Engineer: The target is the QsdR TetR regulatory C-terminal domain-containing protein from Actinomycetes.

Target sequence: MPSARRVIDHDTALTAARRRFVATGGLPMDEVCRDLNVSRATLYRVVGSRDLLLGDVLWQLARRTLDMAVHETRGAGASGVELLLGTADRFERAVARFAPVQRLLREEPVDALRVLFTGSGRVHERMVDAWAGLLREARRSGELAELPFGVDESAYALVRVGESMLYGDLLAGVVPDGELAERLRRTILCAG

Starting minibinder: MLTEEEKKELRKEFQELFLKIMDAFDEFEKKNDDDDDDDDDDEEDDLLMKAYAALMKAMQKVN

The predicted pose of the binder on its target:
Amino acid sequence: MPSARRVIDHDTALTAARRRFVATGGLPMDEVCRDLNVSRATLYRVVGSRDLLLGDVLWQLARRTLDMAVHETRGAGASGVELLLGTADRFERAVARFAPVQRLLREEPVDALRVLFTGSGRVHERMVDAWAGLLREARRSGELAELPFGVDESAYALVRVGESMLYGDLLAGVVPDGELAERLRRTILCAG
Amino acid sequence: MLTEEEKKELRKEFQELFLKIMDAFDEFEKKNDDDDDDDDDDEEDDLLMKAYAALMKAMQKVN
Repeated sequence: MPSARRVIDHDTALTAARRRFVATGGLPMDEVCRDLNVSRATLYRVVGSRDLLLGDVLWQLARRTLDMAVHETRGAGASGVELLLGTADRFERAVARFAPVQRLLREEPVDALRVLFTGSGRVHERMVDAWAGLLREARRSGELAELPFGVDESAYALVRVGESMLYGDLLAGVVPDGELAERLRRTILCAG
Repeated sequence: MLTEEEKKELRKEFQELFLKIMDAFDEFEKKNDDDDDDDDDDEEDDLLMKAYAALMKAMQKVN
């Protein structure tokens, strides 16, 4: 009997990949192919690489979590610098508590670092863009004073501080220092 | 106090609901990329975000 191969697009692949990631903290490409009833060649043609697909999953989760952190921080009455600091703190706490990401960092640390912190997954650049947007809005609304480094440089620095909090105990065996992270972020956001 | 068996069952249920919320965000964005009017979009987006936050907290409790 002839077997029919399914035609898929990027959104369909992303949905299947997200399901596997949330369940296990991994992204086994052979299992995604089986879920979608497609060959590996078809899947890779649509998504480009495992790094890009995993990066898209991680970005969608990060974006929603960041939006949630902004909403909750604003709902607590914060604006300006305190909105940005509270958002960063809530985002980091949510990521630290999200078991699939913590499993990925523990079980596939090289892949996790490559996807999250290099261009391979395009997560870092999208996080910087998101923080730049938050900074621009706070500046536009009059809630944030002139930044010491400018918007793009400040966004980049904020993302790097957050990344250090994510991998610090994994790589160094040292509990990440949230108080130091807050002091660094305040230095980035304030002239003095 | 939840038992480990109860946590295992709830973990599966919360993961499925979490995935459905993510799917709903995707469908919401596709519908609104073709339309610049956001009035109804803000209300639905707010409801999805509240559901996302609730499920994140619920999943944490059953880890």

Analyst: All structures and binding effects here are computed predictions, not experimental findings.

Engineer: What does the first step, Leu19→Pro in binder helix 1, do?

Analyst: It makes a far poorer predicted binder. Leu19 rests against the target's Arg18, Arg19 and Val22, while the proline variant has no reliable bound arrangement. Proline lacks a backbone amide hydrogen, so it probably disturbs the helix as well as removing leucine's nonpolar surface.

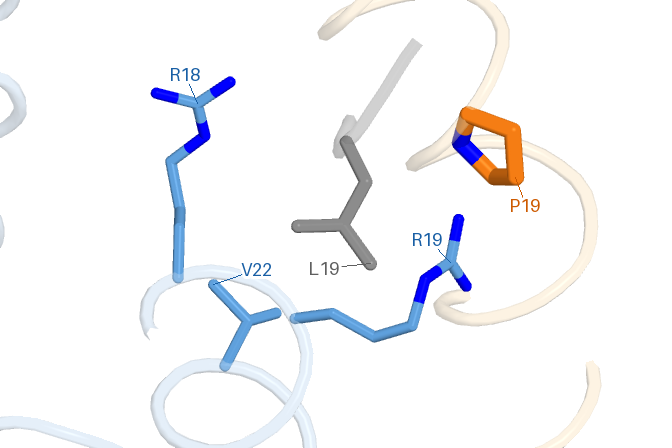
Leu19→Pro overlaid on the parent's pose, with the old side chain gray, the new one orange, and target Arg18, Arg19 and Val22 blue. Only one of the repeated predictions is pictured each time, with dashes for its possible hydrogen bonds; the text goes by what most predictions agree on, which may be fewer bonds.

Engineer: And Leu19→Met + Asp23→His, both in that helix?

Analyst: This is also a far poorer predicted binder, with no dependable placement on the target. Besides altering Leu19's packing, it removes the charge behind Asp23's salt bridge to target Arg18. Either substitution, or both, could be responsible.

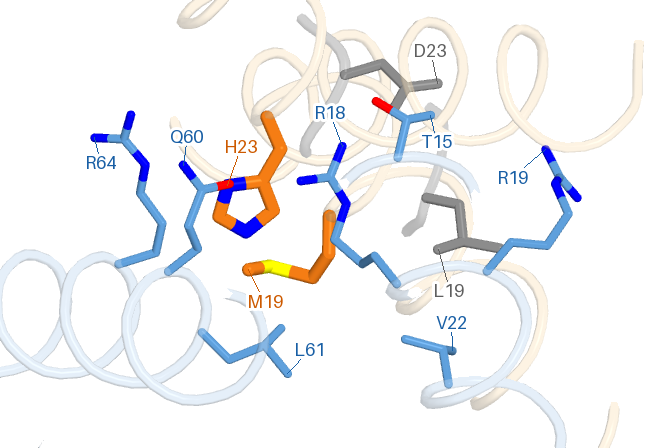
Leu19→Met + Asp23→His overlaid on the parent's pose, near target Arg18, Arg19 and Val22.

Engineer: What about Asn63→Leu, at the binder's C-terminus?

Analyst: The result is a much poorer predicted binder whose position is uncertain. Asn63 hydrogen-bonds to the backbone of target Arg97. Leucine's side chain cannot form such bonds, which may loosen this end of the binder.

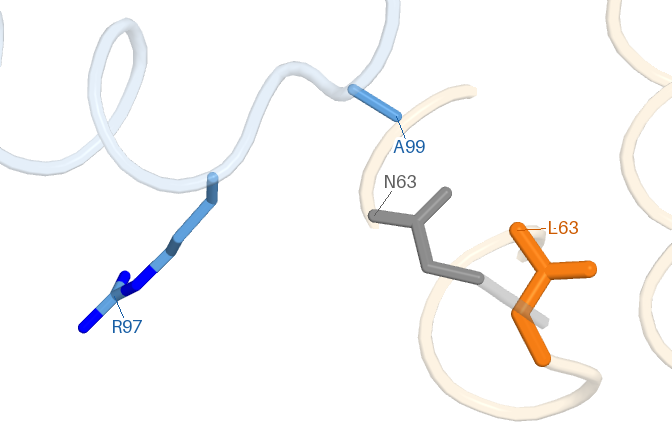
Asn63→Leu overlaid on the parent's pose, beside target Arg97 and Ala99.

Engineer: How does Asp36→Gly, in the loop between the helices, fare?

Analyst: Predicted binding is about the same. Neither residue makes lasting contact with the target, which probably explains the indifference. The starting design remains the parent sequence.

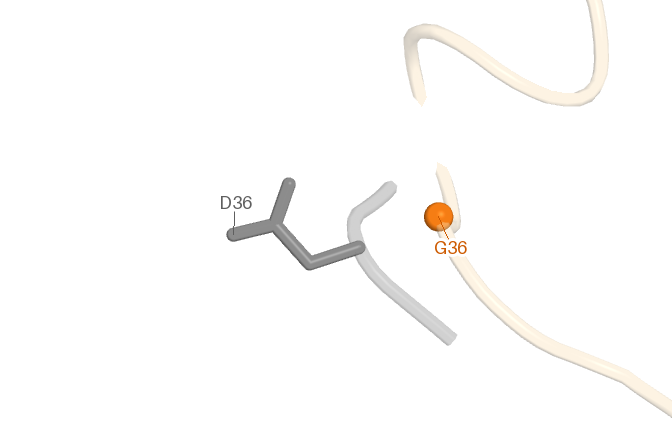
Asp36→Gly, with no target residue close enough to draw.

Engineer: Back in helix 1, what happens with Phe18→Ala?

Analyst: It gives a far poorer predicted binder. Phe18 lies against a hydrophobic patch formed by the target's Val22, Leu61 and Phe98. Alanine's methyl group is presumably too small to cover that patch, and no convincing complex emerges.

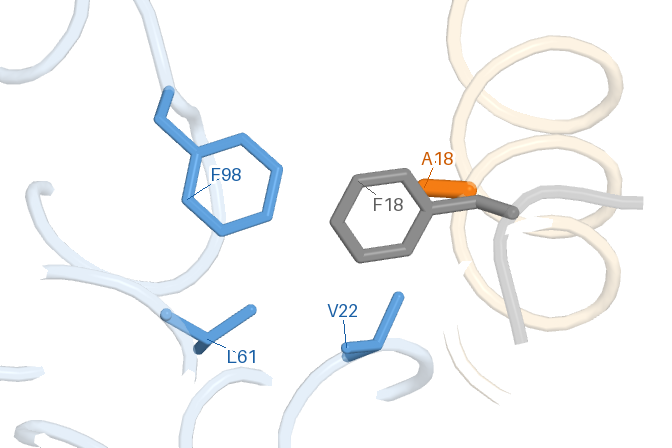
Phe18→Ala with target Val22, Leu61 and Phe98.

Engineer: And Lys57→His, in helix 2?

Analyst: That is a better predicted binder, and it becomes the parent sequence. Lysine's salt bridge to target Glu72 gives way to a hydrogen bond from histidine, and binder Met56 gains contact with target Met68. The less flexible histidine may keep the polar link while letting the neighbouring helix surface fit more closely.

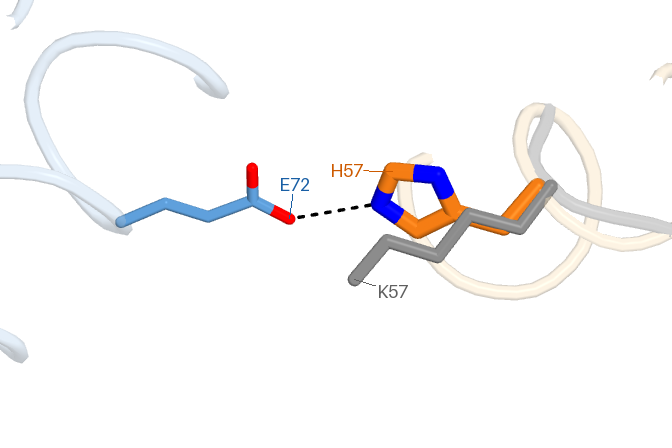
Lys57→His with target Glu72.

Engineer: What comes of Met22→Leu, in helix 1?

Analyst: It is a comparable predicted binder, so the parent sequence keeps methionine. Met22 touches the target's Arg18, Gln60, Leu61 and Arg64, whereas the shorter, branched leucine reaches only Arg18 and Leu61. That nonpolar contact appears sufficient in this background.

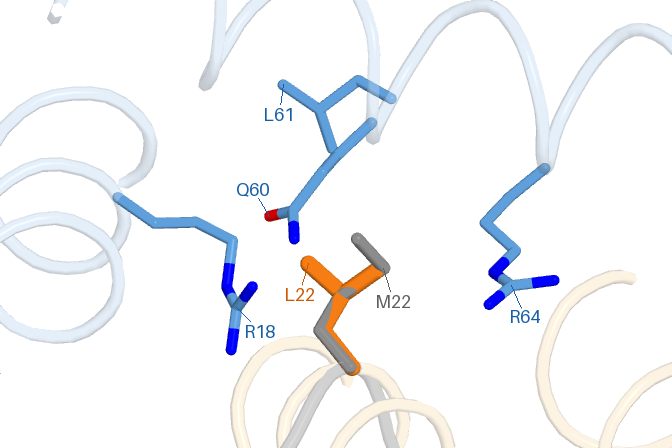
Met22→Leu with target Arg18, Gln60, Leu61 and Arg64.

Engineer: What about Gln15→Lys + Asp26→Thr, along the same helix?

Analyst: Together they make a far poorer predicted binder that cannot be placed with confidence. In the parent sequence, Gln15 lies against target Val22 and Ala23, while Asp26 forms a salt bridge with target Arg18 and a hydrogen bond with target Gln60. Adding a positive charge and removing a negative one probably suits this arginine-rich surface badly, but the effects cannot be separated.

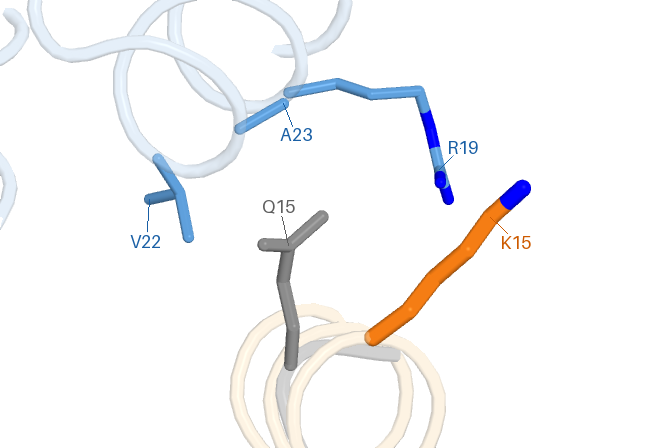
Gln15→Lys overlaid on the parent's pose, near target Arg19, Val22 and Ala23.

Engineer: How does Met49→Asn + Met56→Lys, in helix 2, turn out?

Analyst: It is a much poorer predicted binder, without a well-defined bound position. Met49 covers the target's Asp67, Met68 and His71, and Met56 meets its Met68 and Phe98. Polar replacements would be costly to bury against the nonpolar parts of that surface, a plausible cause, though neither substitution is isolated.

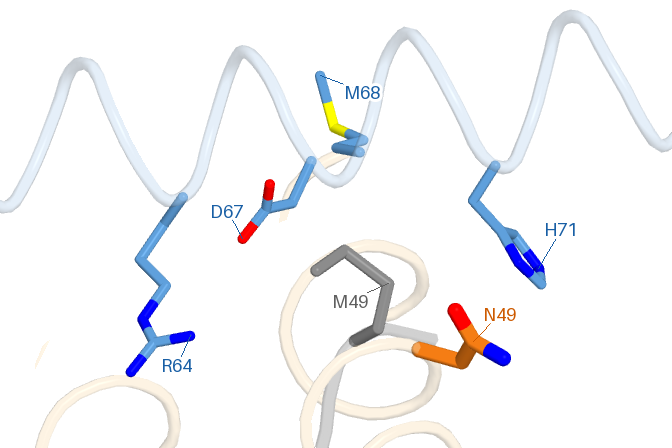
Met49→Asn overlaid on the parent's pose, near target Asp67, Met68 and His71.

Engineer: And Met22→Glu?

Analyst: A far poorer predicted binder results, and its placement is unreliable. The target's Arg18 and Arg64 might seem to invite an acid, but Met22 packs against them and against target Leu61. Since leucine is tolerated and glutamate is not, this spot seems to need a nonpolar side chain despite its charged surroundings.

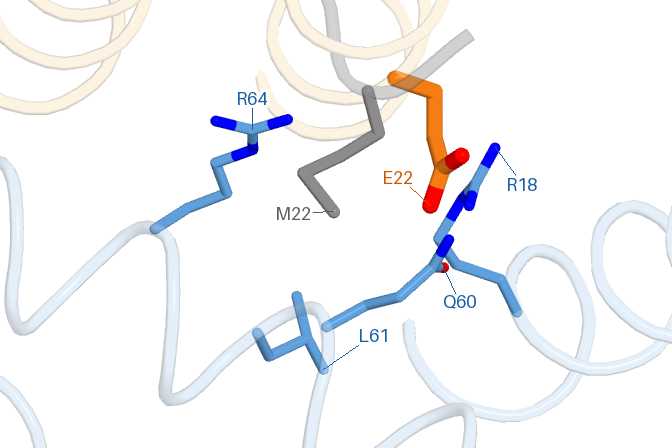
Met22→Glu overlaid on the parent's pose, among target Arg18, Gln60, Leu61 and Arg64.

Engineer: What does His57→Asn do?

Analyst: It yields a poorer predicted binder, so histidine stays. The hydrogen bond to target Glu72 disappears with nothing steady in its place, and binder Met56 loses contact with target Met68. Asparagine may be too short to reach the glutamate that both lysine and histidine engage.

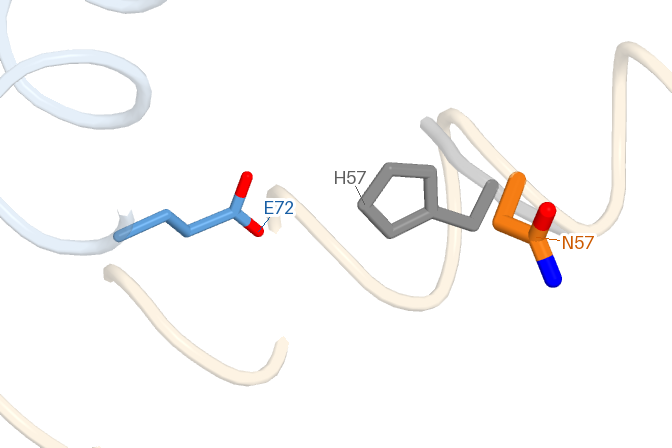
His57→Asn with target Glu72.

Engineer: Also in helix 2, what about Met49→Ile + Gln60→Ile?

Analyst: The pair gives a better predicted binder and is carried into the parent sequence. Ile49 keeps contact with target Asp67 and His71 but not Met68, while Ile60 leans on target Arg97 as the glutamine does. Isoleucine may offer a firmer nonpolar surface, but the contacts do not explain the gain or show which substitution supplies it.

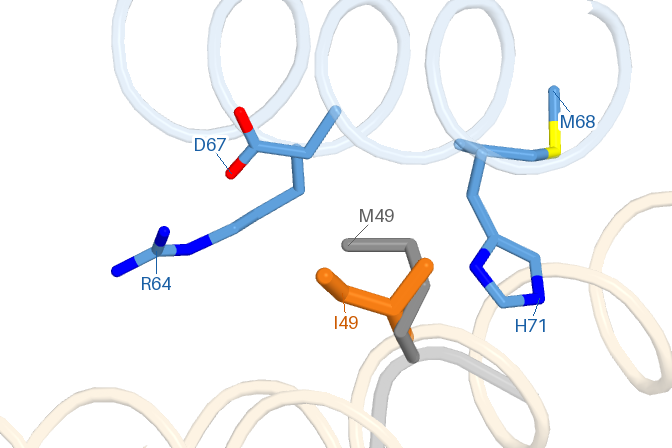
Met49→Ile with target Arg64, Asp67, Met68 and His71.

Engineer: How does Phe25→Met, in helix 1, fare?

Analyst: This is a better predicted binder and the new parent sequence. Both side chains rest on target Arg64, but that arginine now also forms a backbone hydrogen bond with binder Met22 and a salt bridge with binder Asp26. Binder Ile49 gains contact with target Met68 too. Replacing a rigid ring with a flexible chain may give the arginine room to reach these polar partners.

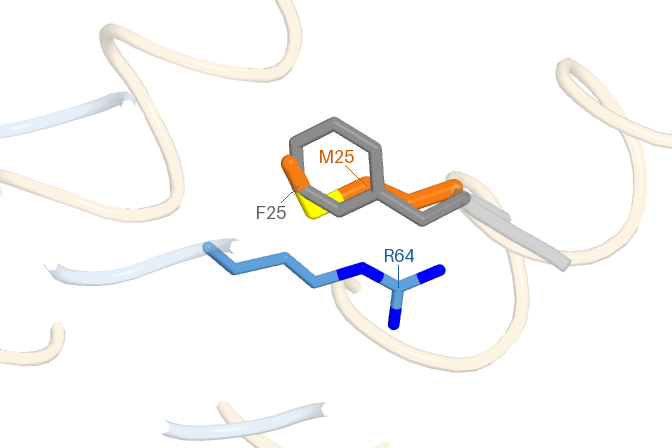
Phe25→Met with target Arg64.

Engineer: What does Met22→Leu do in this parent sequence?

Analyst: Here it is a poorer predicted binder, and Met22 stays. Leucine again keeps only target Arg18 and Leu61, but the losses now include the backbone hydrogen bond with target Arg64 and binder Met59's contact with target Phe98. The fit around Arg64 may have come to depend more on Met22, so a neutral substitution need not stay neutral once its neighbours change.

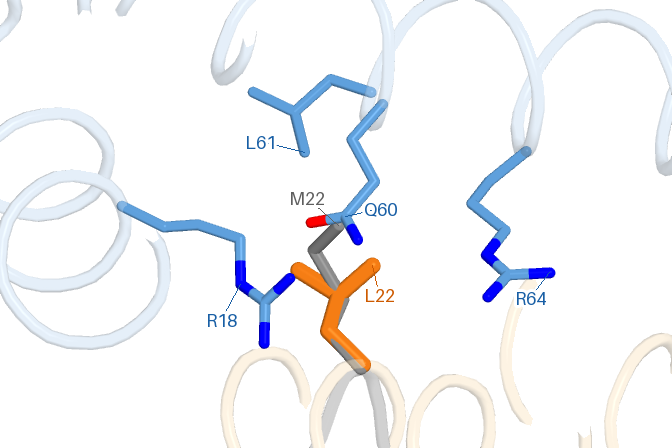
Met22→Leu with target Arg18, Gln60, Leu61 and Arg64.

Engineer: And Arg11→His, earlier in helix 1?

Analyst: Predicted binding is essentially unchanged, and the substitution is not kept. Neither side chain consistently reaches the target. Binder His57 picks up contact with target Met68, without evident benefit.

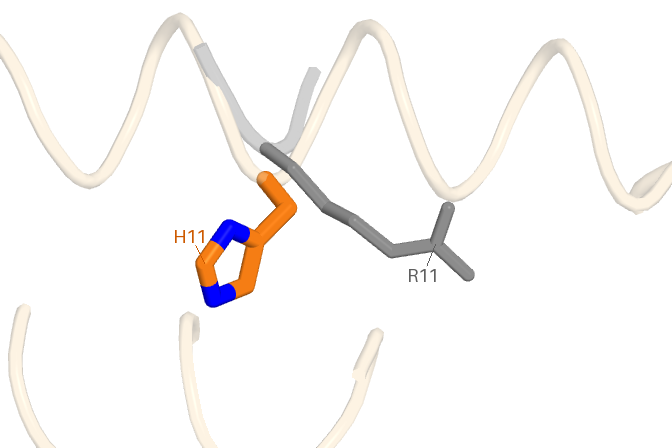
Arg11→His, with no target residue close enough to draw.

Engineer: What comes of Asp23→Lys?

Analyst: It produces a far poorer predicted binder, lacking a trustworthy bound structure. Asp23 pairs with target Arg18, so reversing its charge probably turns attraction into repulsion. This step shows that position 23 is sensitive even with binder Leu19 intact.

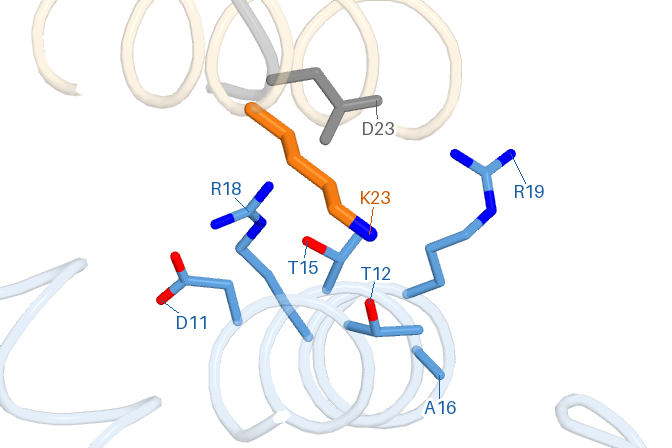
Asp23→Lys overlaid on the parent's pose, near target Thr15, Arg18 and Arg19.

Engineer: What about Tyr52→Gln, in helix 2?

Analyst: That variant is a much poorer predicted binder, with no clear docking position. Tyr52 nestles against the target's Arg64, Thr65 and Met68, and hydrogen-bonds to its Thr65 and the backbone of its Leu61. Glutamine can form hydrogen bonds but likely lacks the reach and broad ring needed to do both jobs.

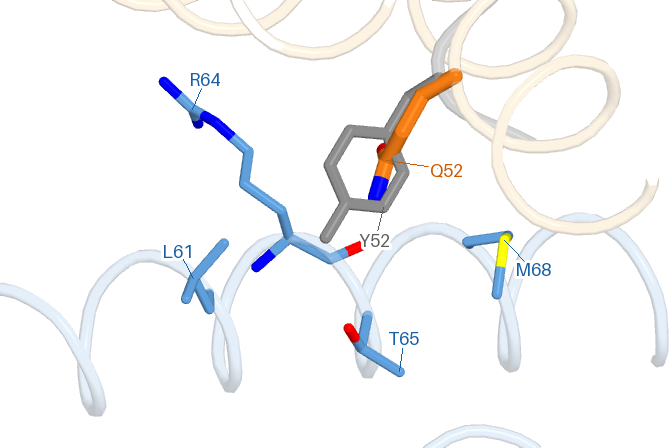
Tyr52→Gln with target Leu61, Arg64, Thr65 and Met68.

Engineer: Which design is best overall?

Analyst: The one carrying Phe25→Met + Met49→Ile + Lys57→His + Gln60→Ile. It is a far better predicted binder than the start, with a confidently modelled interface.

Final sequence: MLTEEEKKELRKEFQELFLKIMDAMDEFEKKNDDDDDDDDDDEEDDLLIKAYAALMHAMIKVN

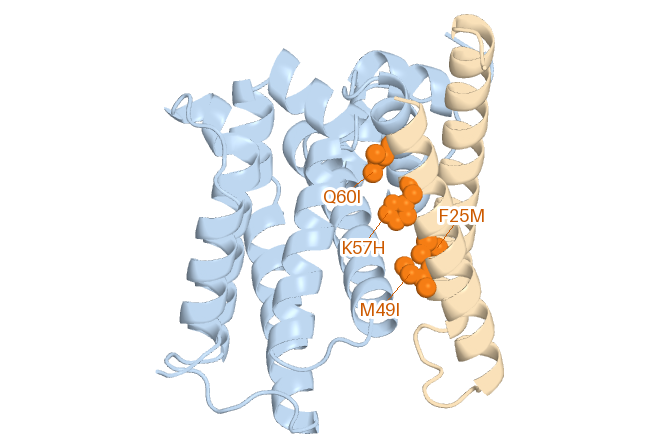
The whole final complex, with the target pale blue, the binder pale orange, and side chains that differ from the start as orange spheres.

Engineer: What does this target want from a binder?

Analyst: The predictions favor a nonpolar core edged with acids. On binder helix 1, that means a large hydrophobe such as Phe18 against target Val22, Leu61 and Phe98, with Leu19 and Met22 alongside and methionine rather than phenylalanine at 25. Binder Asp23 pairs with target Arg18. The binder's Glu16, Asp26 and Glu29 also meet target arginines, though no step isolates their contributions.

On helix 2, the predictions favor Tyr52 for combined packing and hydrogen bonding, and His57 for reaching target Glu72. Nonpolar side chains at 49, 56 and 60 cover the target around Met68, His71, Arg97 and Phe98, a preference supported only by paired substitutions.

They disfavor proline at binder position 19, a small residue at 18, an acid at 22, a positive charge at 23, glutamine at 52 and asparagine at 57. Leucine at 63 also warrants caution, although Asn63's hydrogen bond does not appear in the final interface.